A methionine lies among alanines and charged side chains on the helical surface of this target, a HEAT repeat domain-containing protein from Pseudomonas. The binder is a nanobody, numbered sequentially along its chain. Every structure and outcome here is computed, with nothing measured in a lab.

Target: MEIQVAIKELISMMNDSNKPNEVRAAAAEGLGYVGGSEARSTLAKMMTDSNKPNVVRAAAAKALGRATQR

Starting binder: QVQLVESGGGLVQAGGSLRLSCAASGSITNIEFMGWYRQAPGKERELVAAIFSDGTIQYADSVKGRFTISRDNAKNTVYLQMNSLKPEDTAVYYCNFVTSSTVRGRPRYYFYWGKGTPVTVSS

Computed backbone of the complex, before any changes:
Amino acid sequence: MEIQVAIKELISMMNDSNKPNEVRAAAAEGLGYVGGSEARSTLAKMMTDSNKPNVVRAAAAKALGRATQR
Amino acid sequence: QVQLVESGGGLVQAGGSLRLSCAASGSITNIEFMGWYRQAPGKERELVAAIFSDGTIQYADSVKGRFTISRDNAKNTVYLQMNSLKPEDTAVYYCNFVTSSTVRGRPRYYFYWGKGTPVTVSS
């Protein structure tokens, strides 16, 4: 699987309101490990959106720590 | 240039308390997020506590009930009160601010990190 395809799939899963929050949080964690500018922007968008579930927003903030280290 | 400066770290015995502060030097606007992260040697950086712009607060499970995050928006400063410290809390603590701006109708995000303040909790 190409890394760009994996990034798109993780973004899609994190943003899918039909998935359990645990699954969406795991997708955010995956984006943190992959890193890069798209992952960082997507995580920042999720964590700063007050209309999104706090569990997913918190997971995005957790993942951002990894994504910005690299 | 905006720099984040942490203070308040040091050596403390288990059961003790420390209060960390993080302030922005320079002009900073539209802060969306203020967070504390920590990194122990050989471990990945982890989120400890965060305040979002809407006032939502999150803590790592390992620190709930012991740590309290707060902020002073007039001073662009975030604090972390750390009580009942354990040796497992030993790490370098970093603060992070995320800001935003709108460029041609799209949000852009800016990330600021402090240099870190060491905390050592001895048994």

Each mutant is made from the parent, the best binder so far, and compared with it.

## Positions 54 and 111

Does D54L/F111Y weaken or strengthen the association? It greatly weakens it, the prediction says, and the start remains the parent.

In CDR2, D54 forms a salt bridge with target R57, which leucine cannot do. In CDR3, F111 lies against target R40, A44, L64 and T68, a partly nonpolar patch that may not welcome a hydroxyl. The mutant cannot be placed reliably, and either mutation could be responsible.

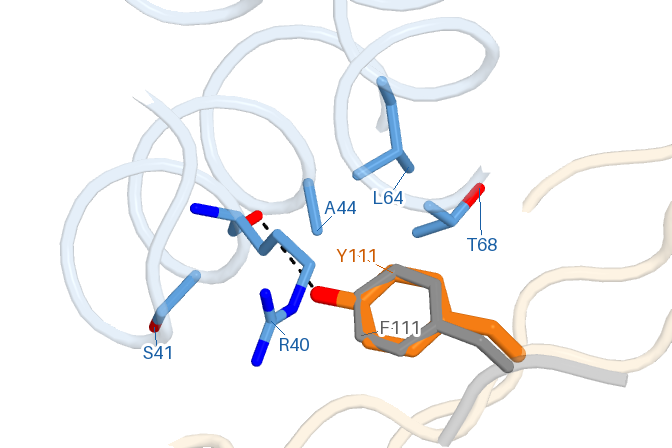
F111Y, with the old side chain gray, the new one orange, and target residues including R40, A44, L64 and T68 blue. Throughout, dashed lines are the polar contacts of just the one model drawn; only those that persist from model to model count as bonds in the text.

## Positions 32, 100 and 111

If the binder carried E32D/S100T/F111M, would it bind more strongly? Yes, much more strongly in the model, and this becomes the parent.

In CDR1, the shorter D32 still meets target T48, which T100 in CDR3 now grazes. M111 keeps target R40, A44 and L64 but leaves T68, while framework E44 gains a salt bridge to target R70. Flexible methionine may settle between the helices better than a ring, though the credit cannot be divided.

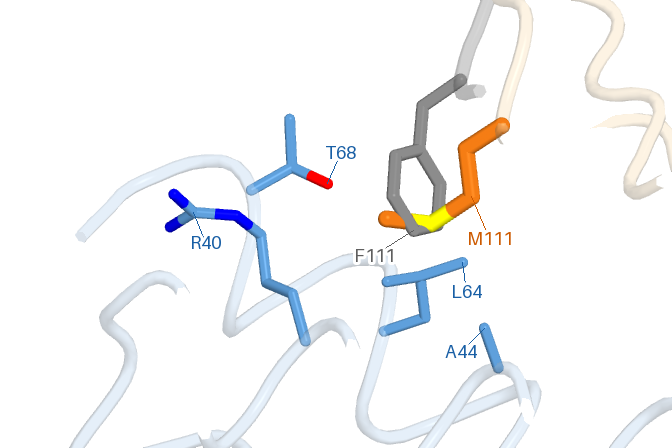
F111M beside target R40, A44, L64 and T68.

## Positions 33, 52 and 58

Does F33W/F52Y/Q58Y undermine what the parent does well? Yes, predicted binding falls sharply.

F33 in CDR1 and F52 in CDR2 both cover target M47 and A61, with F52 also reaching R57. Nearby, Q58 rests on target A58. All three grow, and no dependable complex emerges, perhaps because this patch has little spare room.

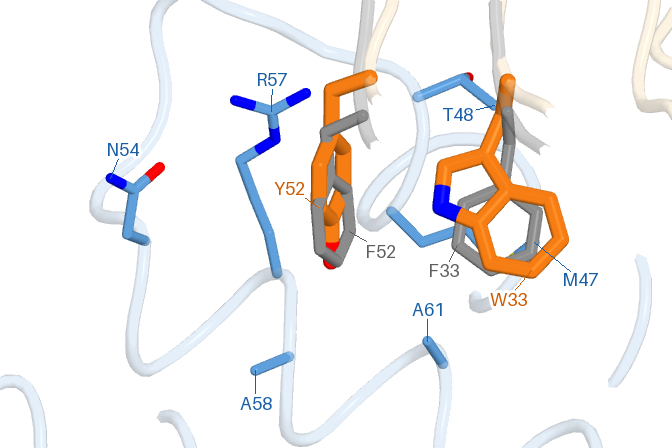
F52Y and F33W around target M47, R57 and A61.

## Positions 52, 54 and 100

Does F52D/D54E/T100A make a weaker binder? Yes, a far weaker one by prediction, with no trustworthy placement.

Aspartate replaces the ring over target M47 and A61 with a charge, plausibly a costly exchange. D54E also lengthens the partner of target R57, and T100A trims a marginal contact with target T48.

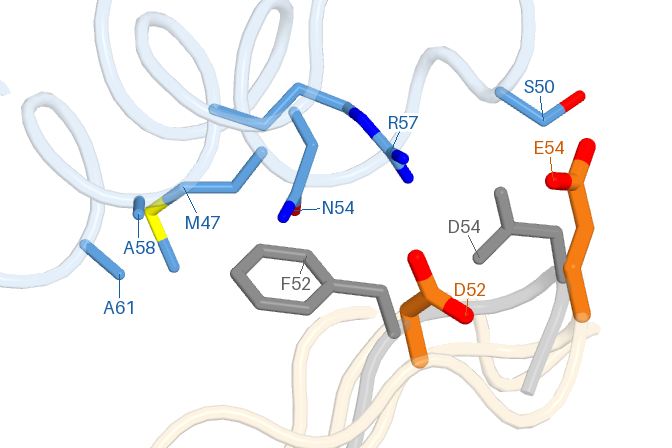
F52D and D54E laid onto the parent's pose, near target M47, S50 and R57.

## Positions 32 and 111

Suppose D32R/M111F were introduced: what would happen to binding? It is predicted to weaken, so the parent stays.

R32 still touches target T48, and F111 meets the same residues as M111. Elsewhere, binder E44 loses its bridge to target R70, and framework W113 leaves target L64. The ring may shift its neighbors, but the charge reversal could also matter.

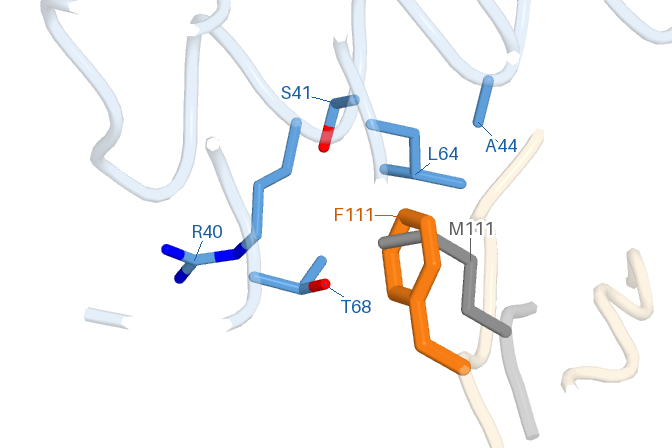
M111F beside target R40, A44 and L64.

## Positions 58 and 109

How would you describe the impact of Q58E/Y109I? Positive, according to the model, and both mutations carry forward.

E58 stays on target A58, and I109 in CDR3 stays on target K45. An acid may suit the nearby target R57 and K62, and isoleucine can lie along a lysine's carbon chain. However, no new contact explains the gain, and M111 even loses target R40 and A44.

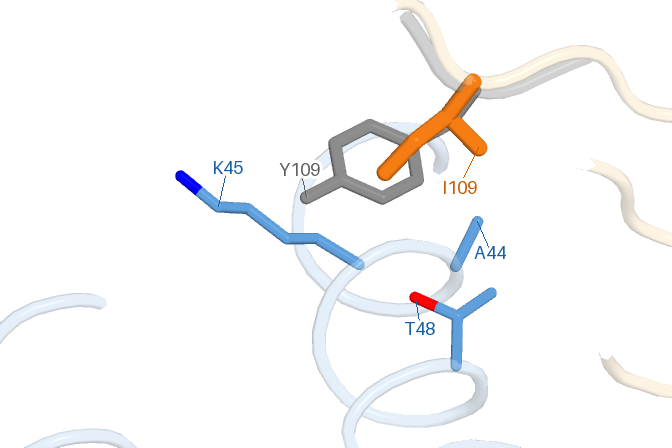
Y109I near target A44, K45 and T48.

## Positions 33, 53 and 109

Does F33S/S53D/I109F loosen or tighten the association? It is expected to loosen it greatly.

Serine removes the ring covering target M47 and A61. D53 puts a charge where S53 skims target T48 and S50, and F109 adds bulk by target K45. Lost nonpolar cover is a plausible cause, but the modelled arrangement is too uncertain to tell.

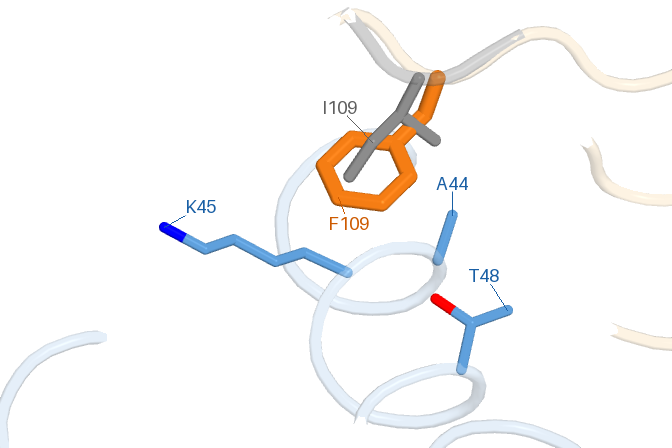
I109F near target A44, K45 and T48.

## Positions 29 and 98

Would the binder hold more tightly with T29F/V98L? Yes, predicted binding improves, making this the parent.

In CDR3, V98 touches target T48, whereas the longer L98 also reaches A44 and M47, apparently filling nonpolar space. Position 29 in CDR1 makes no lasting target contact before or after. Leucine is thus the likelier contributor, although it is not tested alone.

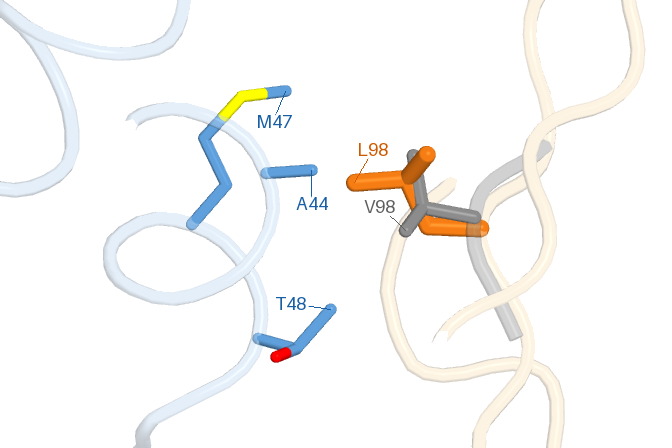
V98L against target A44, M47 and T48.

## Positions 52 and 58

Does F52M/E58H undercut the parent's strengths? Yes, severely in the prediction.

M52 keeps target R57 and picks up A58, but abandons M47 and A61. H58 lacks the hydrogen bond that E58 makes to target N54 in this parent. Binder T56 bonds to that asparagine instead, apparently without making up the loss.

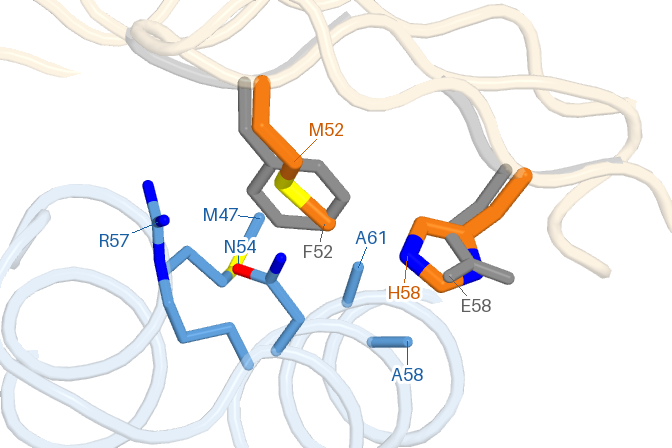
F52M and E58H around target M47, N54, R57, A58 and A61.

## Positions 52 and 54

Is the F52L/D54Y mutant a weaker binder? Yes, it is modelled as much weaker.

L52 only brushes target N54 and R57, letting go of M47 and A61. Y54 leans on target S50 but gives up the salt bridge to R57. New hydrogen bonds from binder S53 and T56 seem poor substitutes for the ring and the charge pair.

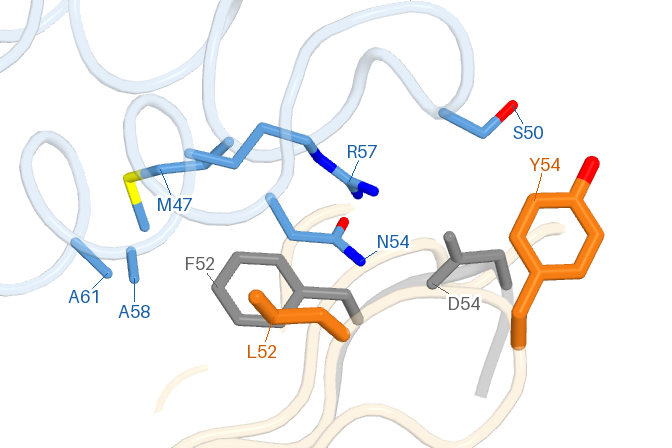
F52L and D54Y near target M47, S50, N54 and R57.

## Positions 109 and 111

What would happen to binding with I109F/M111F? The model expects a steep decline.

F109 touches target A44 and K45, as I109 does in this parent, and F111 adds target R40 and A44 to L64. Yet L98 loses target T48, W113 loses target L64, and framework R45 loses target G65. The rings may gain contact at their neighbors' expense.

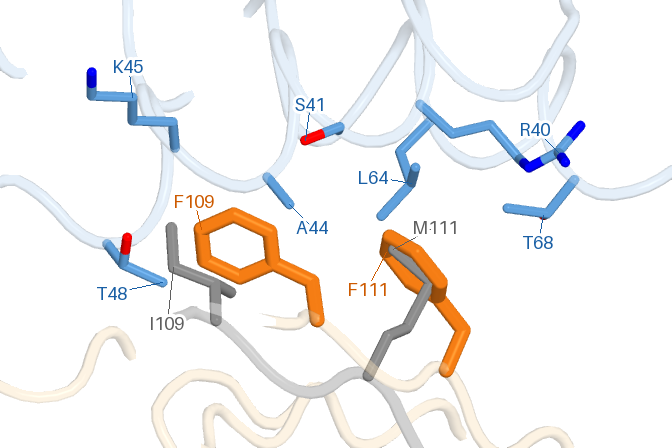
I109F and M111F beside target R40, A44, K45 and L64.

## Positions 32, 98 and 109

What is the impact of D32E/L98V/I109F? Strongly negative, as computed.

E32 and F109 keep the parent's partners, but V98 retreats from target A44 and M47 to T48 alone. That fits the idea that leucine's reach matters, though the other mutations may share the blame.

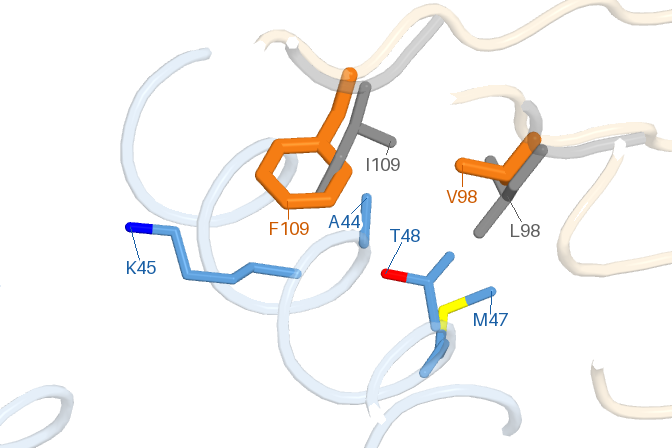
I109F and L98V near target A44, K45, M47 and T48.

## Positions 52, 96 and 109

Does F52M/N96F/I109T strengthen or weaken the association? It weakens it greatly in the model.

M52 again leaves target M47 and A61, and the smaller, more polar T109 keeps target A44 but loses K45. In CDR3, N96 only grazes target M47 and L64. Its replacement, F96, settles on L64, possibly displacing binder W113, which loses that contact.

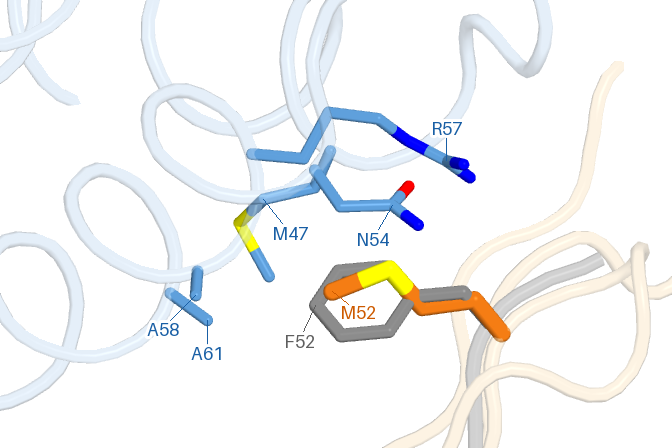
F52M near target M47, R57, A58 and A61.

## Positions 52 and 58 again

With F52Q/E58Y, would binding get stronger? No, it is predicted to become far weaker.

Q52 hydrogen-bonds to target R57 and the backbone of M47, but loses A61. Y58 lies against target A58 and K62, giving up the bond to N54. Polar bonds must compete with water, which may make them a poor trade for a buried ring.

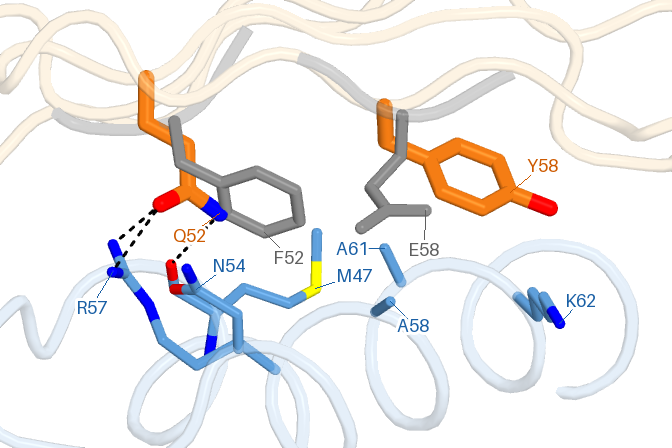
F52Q and E58Y around target M47, N54, R57, A58 and K62.

## Positions 32 and 52

Does D32N/F52M erode what the parent achieves? Yes, computed binding drops a long way.

N32 loses the charge but keeps target T48, while M52 once more shifts off target M47 and A61. Binder S53 and T56 gain hydrogen bonds to target R57 and N54, respectively. Methionine at 52 fares badly with different companion mutations, which points to the missing ring.

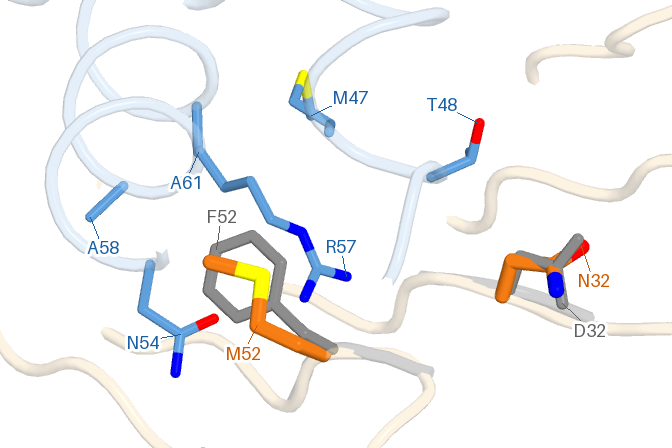
F52M and D32N near target M47, T48, R57 and A61.

## Positions 52 and 109

Does F52E/I109Y leave the binder weaker? Yes, far weaker by prediction, with no credible pose.

Glutamate puts a charge where F52 covers target M47 and A61, and tyrosine restores a ring by target A44 and K45. Earlier parents bind with Y109 in the model, so E52 is the stronger suspect.

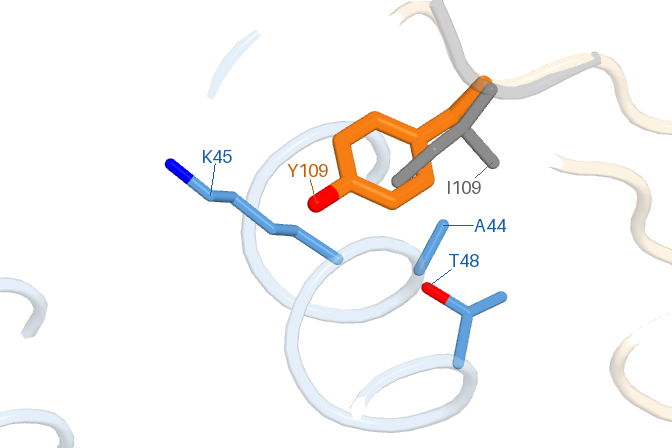
I109Y laid onto the parent's pose, near target A44, K45 and T48.

## What this target wants

The best design overall carries T29F/E32D/Q58E/V98L/S100T/Y109I/F111M. It is predicted to bind far better than the start, with a confidently modelled interface.

Final binder: QVQLVESGGGLVQAGGSLRLSCAASGSIFNIDFMGWYRQAPGKERELVAAIFSDGTIEYADSVKGRFTISRDNAKNTVYLQMNSLKPEDTAVYYCNFLTTSTVRGRPRIYMYWGKGTPVTVSS

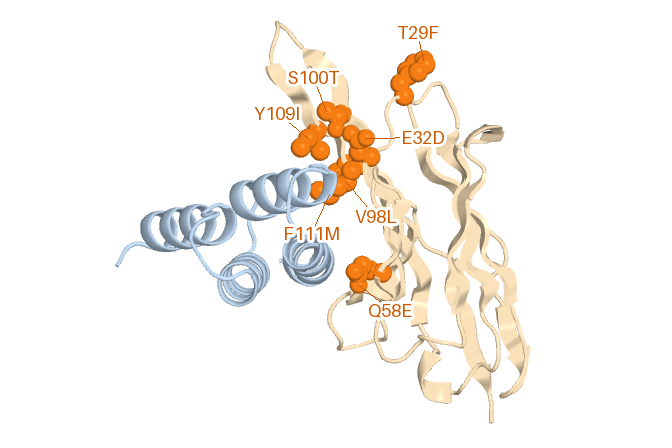
The final complex, with the target pale blue, the binder pale orange, and side chains that differ from the start as orange spheres.

Because mutations always come in groups, preferences at single positions are inferences. The predictions favor nonpolar cover over target M47 and A61, supplied by binder F33 and especially F52. Beside it, they favor acids: D54 paired with target R57, and E58 bonded to target N54.

In CDR3, they favor nonpolar side chains without rings: L98 across target A44, M47 and T48, I109 along target A44 and K45, and M111 on target L64. Binder D32 meets target T48, and framework residues Y37, E44, R45, L47 and W113, never mutated here, line the target helix from A61 to R66.

The predictions argue against replacing F52, even with another nonpolar residue, and against removing the acid at 54, shortening L98, or putting aromatic rings at 109 and 111.